A serine set among valines is the most distinctive residue of this site on undecaprenyl-diphosphatase from Chitinophagaceae. The binder is a helical miniprotein of 83 residues. Every structure and verdict here comes from calculation, and no affinity has been measured.

Target: MLKYIPLSILLWTAGQAHAQNMDIDILKRINASGNYSPVVTKISSSAYAFGVGIPIGLTMAGQFSGDLELRNKGLRIAETVVMSSVVTELLKRAARRNRPSYTYPELVKAYAPGNDVKSFPSGHTSLAFSTATSVSLEFKKWYITVPAFVWAGSVGYSRMYLGAHYPSDVLCGAIVGTGTAFATHWLNKKLFPAKQTLKPAPAF

Starting binder: MEELIGLLEALIINHAKMNKKDKEAAEAAGKGEEGEKIQRDVKIFNTKSPIKVLSIMLETQLEMAADDDGDPEAAEALKKIRQ

Computed backbone of the complex, before any changes:
Amino acid sequence: MLKYIPLSILLWTAGQAHAQNMDIDILKRINASGNYSPVVTKISSSAYAFGVGIPIGLTMAGQFSGDLELRNKGLRIAETVVMSSVVTELLKRAARRNRPSYTYPELVKAYAPGNDVKSFPSGHTSLAFSTATSVSLEFKKWYITVPAFVWAGSVGYSRMYLGAHYPSDVLCGAIVGTGTAFATHWLNKKLFPAKQTLKPAPAF
Amino acid sequence: MEELIGLLEALIINHAKMNKKDKEAAEAAGKGEEGEKIQRDVKIFNTKSPIKVLSIMLETQLEMAADDDGDPEAAEALKKIRQ
Repeated sequence: MLKYIPLSILLWTAGQAHAQNMDIDILKRINASGNYSPVVTKISSSAYAFGVGIPIGLTMAGQFSGDLELRNKGLRIAETVVMSSVVTELLKRAARRNRPSYTYPELVKAYAPGNDVKSFPSGHTSLAFSTATSVSLEFKKWYITVPAFVWAGSVGYSRMYLGAHYPSDVLCGAIVGTGTAFATHWLNKKLFPAKQTLKPAPAF
Repeated sequence: MEELIGLLEALIINHAKMNKKDKEAAEAAGKGEEGEKIQRDVKIFNTKSPIKVLSIMLETQLEMAADDDGDPEAAEALKKIRQ
């Protein structure tokens, strides 16, 4: 009867059940309880503040100062953020994973709103990691890179603390954000090689 | 999803136009009224194009916040931008 099910399918399904148990077990330890901290909510929302604000700030500073390279850094970061969001949304629609507070309402308390069927991967985490990676690729300074990834990691942690995402959602969000930033940076170099001379951006 | 793919497509098209304009300006480099007119037209385009890129990025992030995170302020901002 069931002897026709290949061992590979059985091992794959057992591995998925084990991964889900680890996800909920780890999340229960991190998820906020009686001592909810609103600082963590601010860390979570900073993903959008910096993910949007950094490209705008760099592009405008470059445009107004006539620093064409600084402006182009801001534009490349903006392109990375768009690409990361598209990939993240595509994965969310393919996965349709239920959020932990929907599946386990007795174990996980949600402190942040969200679409119940868009758990995998974490959008805040992918945005934070794409921002941190893109900024790091553009400036290549340890005193930028180290704080940027500390911040991106804290955004990822905040999503579990707020009960919005599983640890695996956060991990994959970090991978997607980092991966799309590298891919977008590489594509820009191959498709739009640097010019030997660029005229300064016009002053306003 | 259709909105996000459209925004990505618009971003790619705008980037390609910027590169084409830069090539036109480089080929027009030199003395002469026609070459300077082309470089002036490229300069005008390059003043507006960063704003378009940032607008596409902002709309993308508002779409994510409204749909994925259920943020009603983001949904309202999207309605205003798309009027």

The starting binder lays its first two helices against the target. Leu8, Leu11, Leu54 and Met57 supply hydrophobic contacts, while His15 and Gln61 hydrogen-bond to target Glu79 and Ser85, respectively. Each mutant is built on the incumbent, the best design so far, and compared with it. All swaps are in the binder.

## Mutant 1

L11F, H15N, A65V and D67E together are predicted to diminish binding sharply. In the incumbent, Leu11 rests against target Glu79 and Val82, His15 bonds to target Glu79, Ala65 meets target Tyr48, and Asp67 pairs with target Lys118. The mutant cannot be placed reliably on the target, so its contacts offer no explanation. The starting design stays.

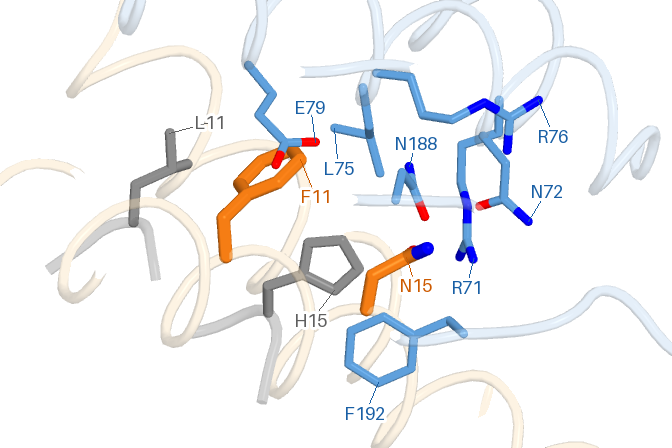
L11F and H15N near target Leu75, Glu79 and Phe192, with old side chains gray, new ones orange and target residues blue. Throughout, dashed lines are the polar contacts of just the one model drawn; the text follows the consensus of the predictions, so the two can differ.

## Mutant 2

D22P is favored by the calculation and becomes the incumbent. Neither side chain makes a lasting contact with the target, but binder Pro50 now lies against target Arg71 and Leu75. The benefit is presumably indirect, perhaps because proline alters the local backbone and the seating of the helices.

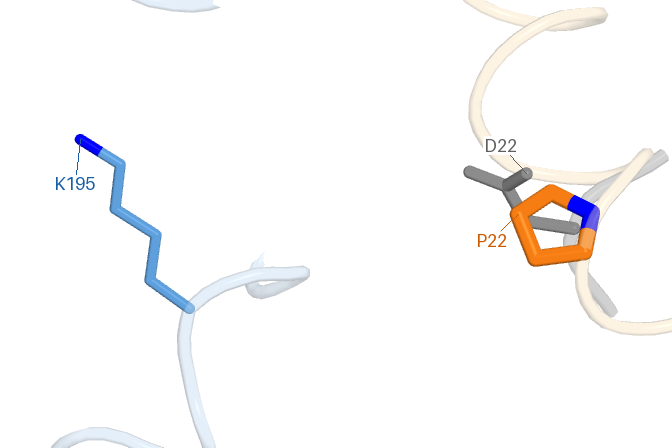
D22P shown with target Lys195.

## Mutant 3

The combination of P50Q, V53I, T60F and Q61M is far inferior by the score, and is dropped. Gln50 adds a hydrogen bond to target Gln63, Ile53 stays on target Leu75, and Phe60 trades target Val82 for Ser85 and Val86. Met61 keeps the packing of the glutamine but cannot reproduce its bond to target Ser85. Covering that hydroxyl without a good partner may be costly, though four swaps share the result.

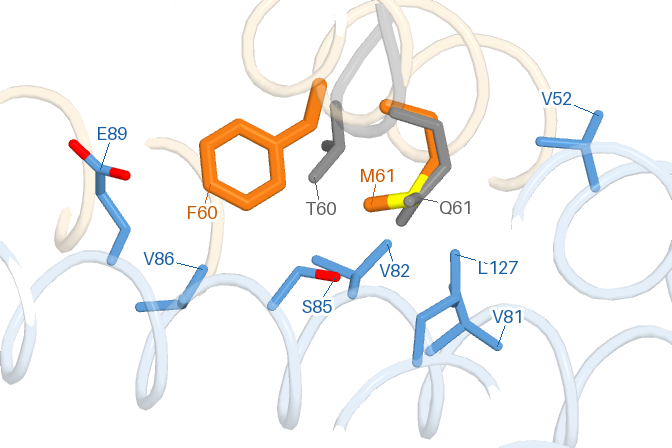
Q61M and T60F near target Val52, Ser85 and Val86.

## Mutant 4

N46H, L58V and Q61L are computed to be strongly unfavorable, leaving the incumbent in place. Position 46 contributes little in either form, and Val58 gains packing on target Val52 and Ile56. Leu61 still meets target Tyr48 and Val52 but loses Leu127 and the bond to Ser85. Again a nonpolar residue at 61 accompanies a large decline, which suggests that the bond matters.

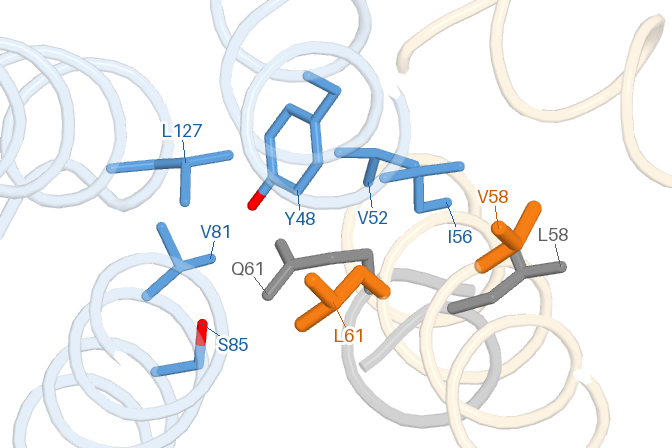
Q61L and L58V near target Tyr48, Val52, Ile56 and Ser85.

## Mutant 5

P50N, M57F and Q61E are predicted to boost binding greatly, and all are carried forward. Position 50 leaves target Arg71 and Leu75, with the asparagine touching target Thr59 and hydrogen-bonding to Gln63. Phe57 occupies the methionine's hydrophobic patch, formed by target Val52, Pro55, Ile56, Ala78 and Val82, and also reaches Val81. Glu61 keeps the bond to target Ser85, for which a carboxylate is a good acceptor. No single swap can be given the credit.

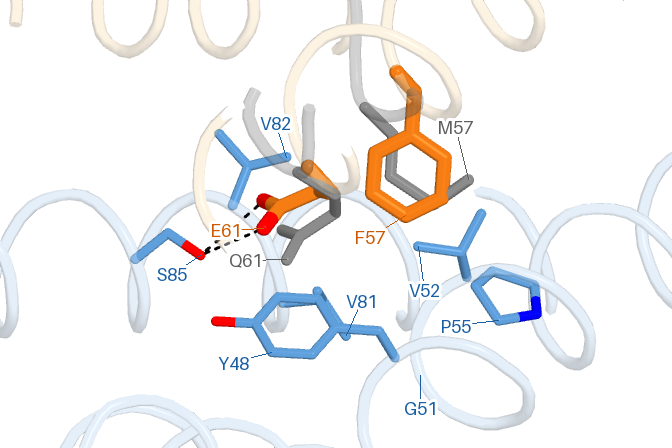
M57F and Q61E near target Val52, Pro55, Val81, Val82 and Ser85.

## Mutant 6

With M18N, P22D, E24A and K52A, the design is superior by the score and takes over as incumbent. Met18 only leaned on target Arg71, whereas Asn18 also hydrogen-bonds to it. The restored Asp22, which had no stable contact in the starting design, now forms a salt bridge with that arginine and touches target Leu68. Positions 24 and 52 remain outside the interface. Polar partners for Arg71 are the likeliest explanation, and the value of a residue at 22 appears to depend on its surroundings.

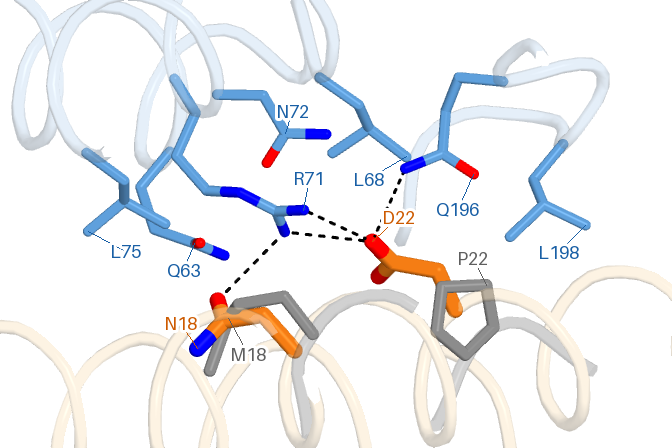
M18N and P22D near target Leu68, Arg71 and Asn72.

## Mutant 7

K43Y leaves predicted binding essentially unchanged, so the lysine stays. Both residues lie against target Phe64, but only lysine bonds to its backbone. Binder Thr47 meanwhile gives up Phe64 for a hydrogen bond to target Gln63, which may offset the loss.

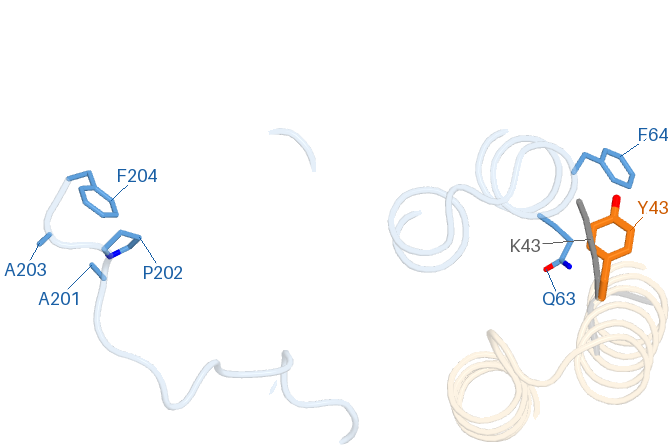
K43Y near target Gln63 and Phe64.

## Mutant 8

The calculation disfavors D22S, E61Y and D69E, and the incumbent holds. Ser22 reduces the salt bridge with target Arg71 to a hydrogen bond. Tyr61 spreads across target Tyr48, Val81, Val82 and Leu127 while still bonding to Ser85. Glu69 keeps target Arg99 but exchanges Lys92 for Arg159, and binder Asp71 loses target His124. Broader packing evidently does not guarantee a gain, and the disturbed polar contacts may outweigh it.

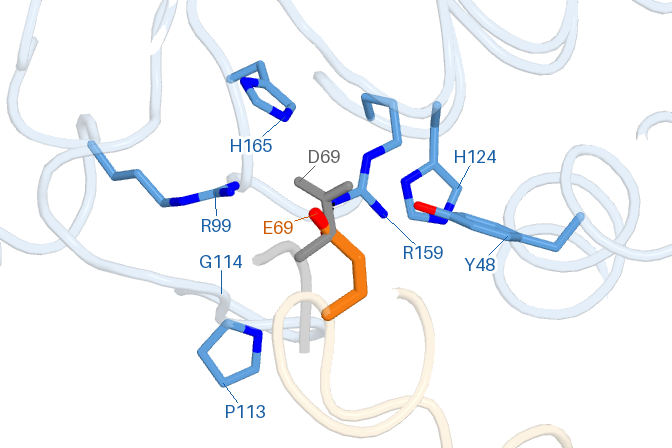
D69E near target Arg99, His124 and Arg159.

## Mutant 9

L4A, H15M and Q39M are computed to be about neutral and are not kept. Ala4 gives up most of the leucine's contact with target Ser85, Val86 and Glu89. Met15 fits where histidine did, among target Leu75, Arg76 and Phe192, but without the hydrogen bond to Glu79. Position 39 is peripheral before and after. Both the Leu4 packing and the His15 bond seem dispensable in this setting.

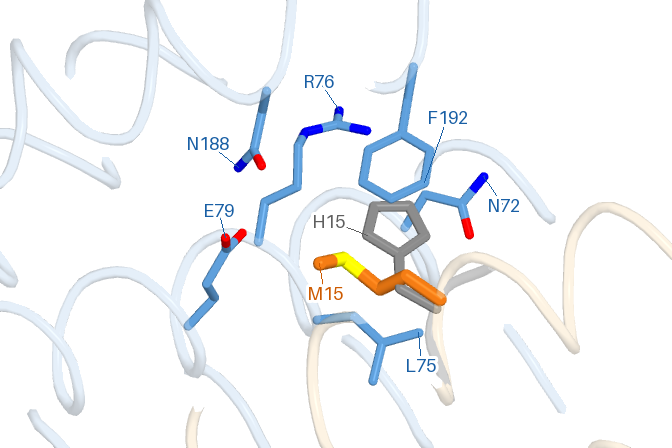
H15M near target Leu75, Arg76, Glu79 and Phe192.

## Mutant 10

A steep fall in predicted binding follows L4Y, K43I, N50V and D71N, so none is adopted. Tyr4 loses target Glu89, and Ile43 leaves target Phe64 for Phe204. Val50 still touches target Thr59 and Gln63 but cannot hydrogen-bond through its side chain. Asn71 keeps a bond to target His124 while losing Ser45, and binder Asn18 no longer bonds to target Arg71. The accumulated loss of polar contacts is a plausible cause.

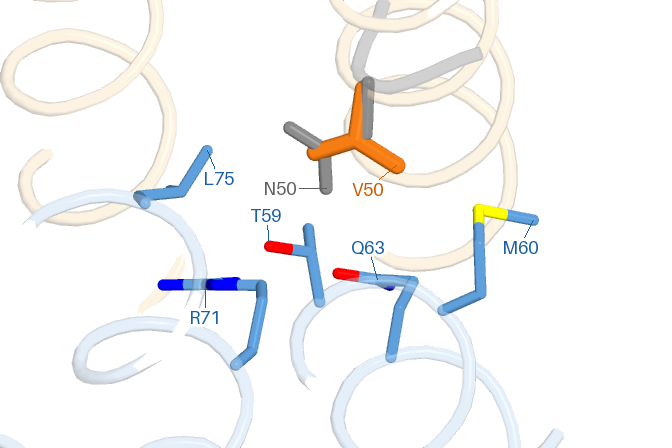
N50V near target Thr59 and Gln63.

## Mutant 11

F57L is level with the incumbent by the score, and phenylalanine is retained. Leucine only grazes target Pro55, Ile56, Ala78 and Val82, in the patch that the ring covers well. The contacts do not explain why so much packing can go at no cost. The result suggests that the gain in mutant 5 owes more to position 50 or 61 than to the ring.

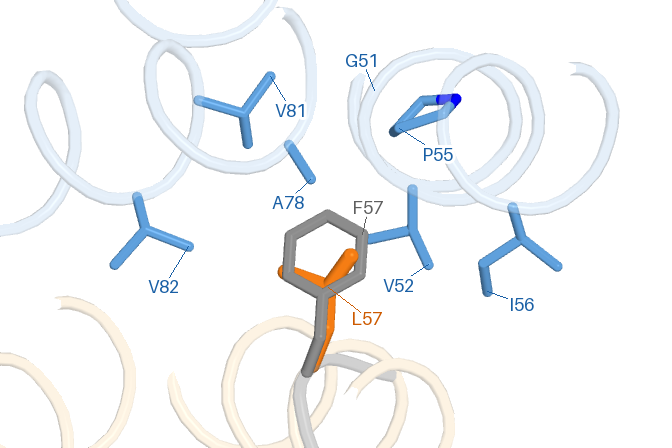
F57L near target Pro55, Ile56, Ala78 and Val82.

## Mutant 12

M64N, A65Q and G70Y are predicted to diminish binding and are set aside. The shorter, polar Asn64 largely withdraws from target Ser85 and Glu89, and Gln65 only brushes target Tyr48, where alanine sat snugly. Tyr70 gains target Pro113 in a loop. That addition probably fails to repay the looser fit along the second helix.

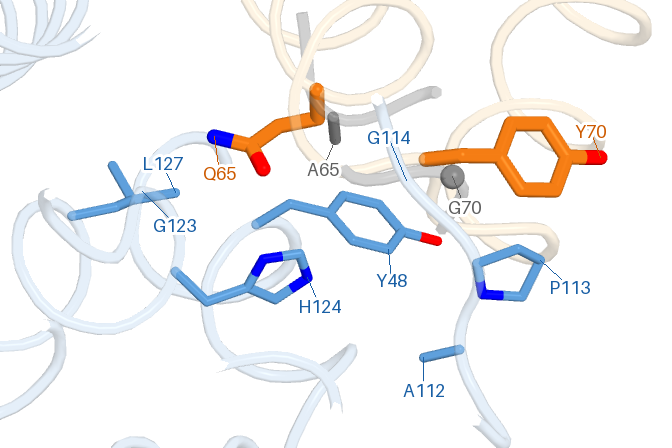
A65Q and G70Y near target Tyr48, Pro113 and His124.

## Mutant 13

D22V, I44S and E61Y are heavily disfavored by the calculation, and the incumbent remains. Val22 cannot form the salt bridge to target Arg71, while position 44 has no lasting contact either way. Tyr61 again bonds to target Ser85 and to the backbone of Val81, but the binder shifts, and its Leu4 and Ile12 lose contacts. Both mutants with Tyr61 also remove Asp22, so the effects of added bulk and a lost ion pair cannot be separated.

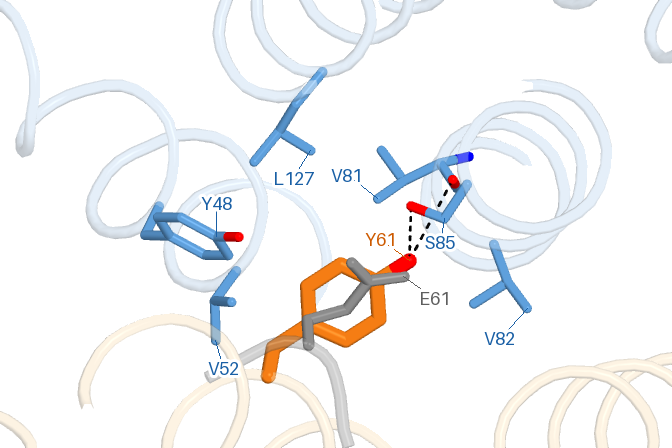
E61Y near target Tyr48, Val81, Val82 and Ser85.

## Mutant 14

H15Q, K43Y and E73D make no clear difference to predicted binding and are not carried forward. Gln15 bonds to target Asn188 in place of Glu79 and stays against Phe192. Tyr43 again lacks the backbone bond to target Phe64. Asp73 adds a salt bridge to target Lys42 and a hydrogen bond to Ser45, while binder Asn19 loses its bonds to target Arg71 and Asn72. Gains and losses may simply cancel.

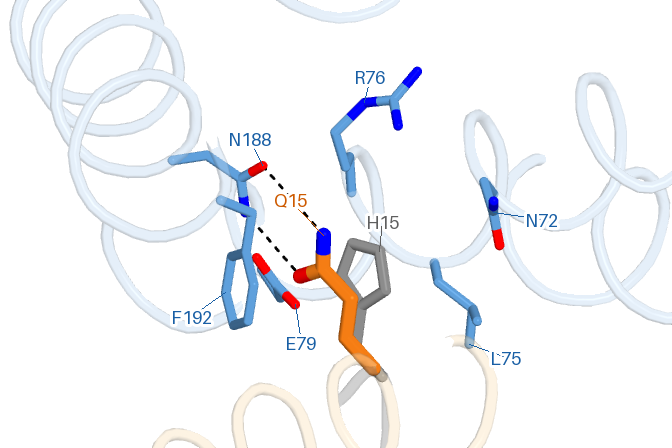
H15Q near target Glu79, Asn188 and Phe192.

## Mutant 15

L58I, E61D and E73Q are computed to be unfavorable, so the incumbent stands. Ile58 adds target Ile56 to its contact with Val52, and Gln73 rests on target Ser45 as the glutamate did. Asp61 preserves the charge but, one methylene shorter, no longer bonds to target Ser85. This suggests that position 61 needs reach as well as an acceptor.

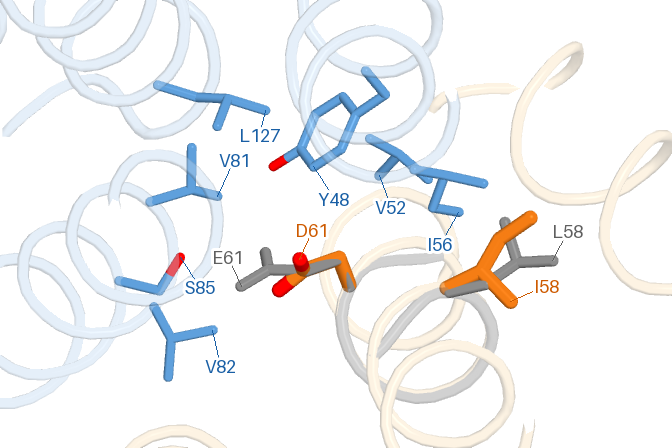
E61D and L58I near target Val52, Ile56 and Ser85.

## Mutant 16

H15R is neither favored nor disfavored by the calculation, and histidine stays. Arginine turns the hydrogen bond with target Glu79 into a salt bridge and also bonds to Asn188. However, it loses target Phe192 and brings positive charge close to target Arg76, which may cancel the benefit.

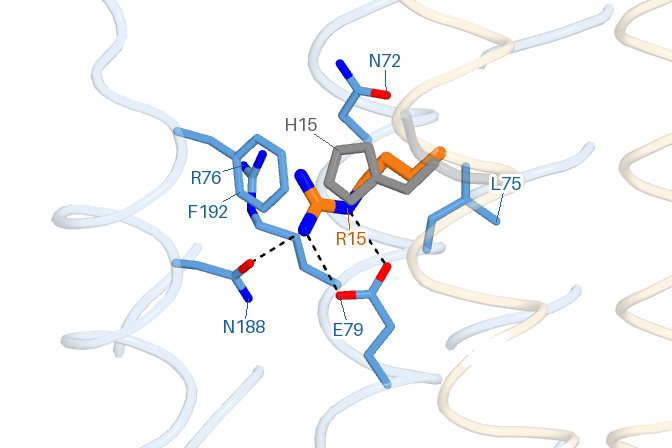
H15R near target Arg76, Glu79 and Asn188.

## Mutant 17

M1A, L7I and N19L score about the same as the incumbent, which is kept. Ala1 retreats from target Glu89 and Leu90, and Ile7 from target Val82. Leu19 replaces hydrogen bonds to target Arg71 and Asn72 with packing on Phe192. These positions on and just before the first helix appear tolerant.

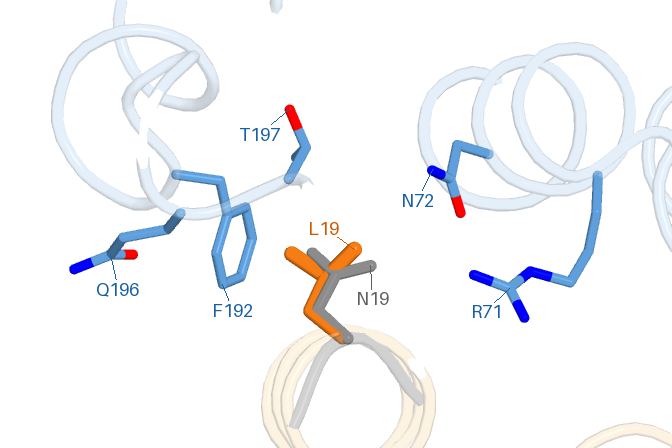
N19L near target Arg71, Asn72 and Phe192.

## The resulting design

The best design overall is mutant 6, which is far superior to the start by the score and has a confidently modelled interface. It carries M18N, E24A, P50N, K52A, M57F and Q61E, with position 22 back at aspartate.

Final binder: MEELIGLLEALIINHAKNNKKDKAAAEAAGKGEEGEKIQRDVKIFNTKSNIAVLSIFLETELEMAADDDGDPEAAEALKKIRQ

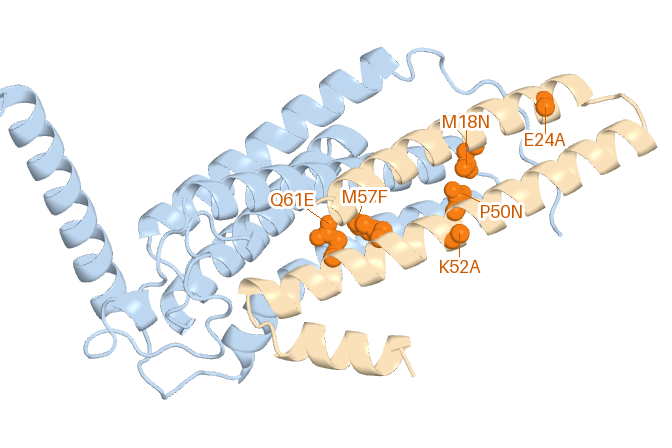
The final complex, with the target pale blue, the binder pale orange and side chains that differ from the start as orange spheres.

## What the target wants

The predictions favor a hydrophobic core with well-placed polar partners around it. Binder Leu8, Leu11, Leu54 and Phe57 cover the target surface around Ile56, Ala78 and Val82, and leucine does about as well as phenylalanine at 57. Met64 and the small Ala65 continue the fit toward target Glu89 and Tyr48.

The favored polar arrangement puts Glu61 at target Ser85, Asn50 at target Gln63, and Asn18 and Asp22 at target Arg71. Further along, binder Asp68 and Asp69 pair with target Lys118, Lys92 and Arg99, and binder Asp71 bonds to target Ser45 and His124. These preferences are inferences, since most swaps came in groups.

Position 15 tolerates methionine, glutamine or arginine, and position 43 tolerates tyrosine, without predicted gain. The calculations argue against nonpolar, shorter or bulky aromatic residues at 61, valine at 50, and removing the charge at 22 once it pairs with target Arg71. Extra packing bought at the expense of these polar contacts is not favored.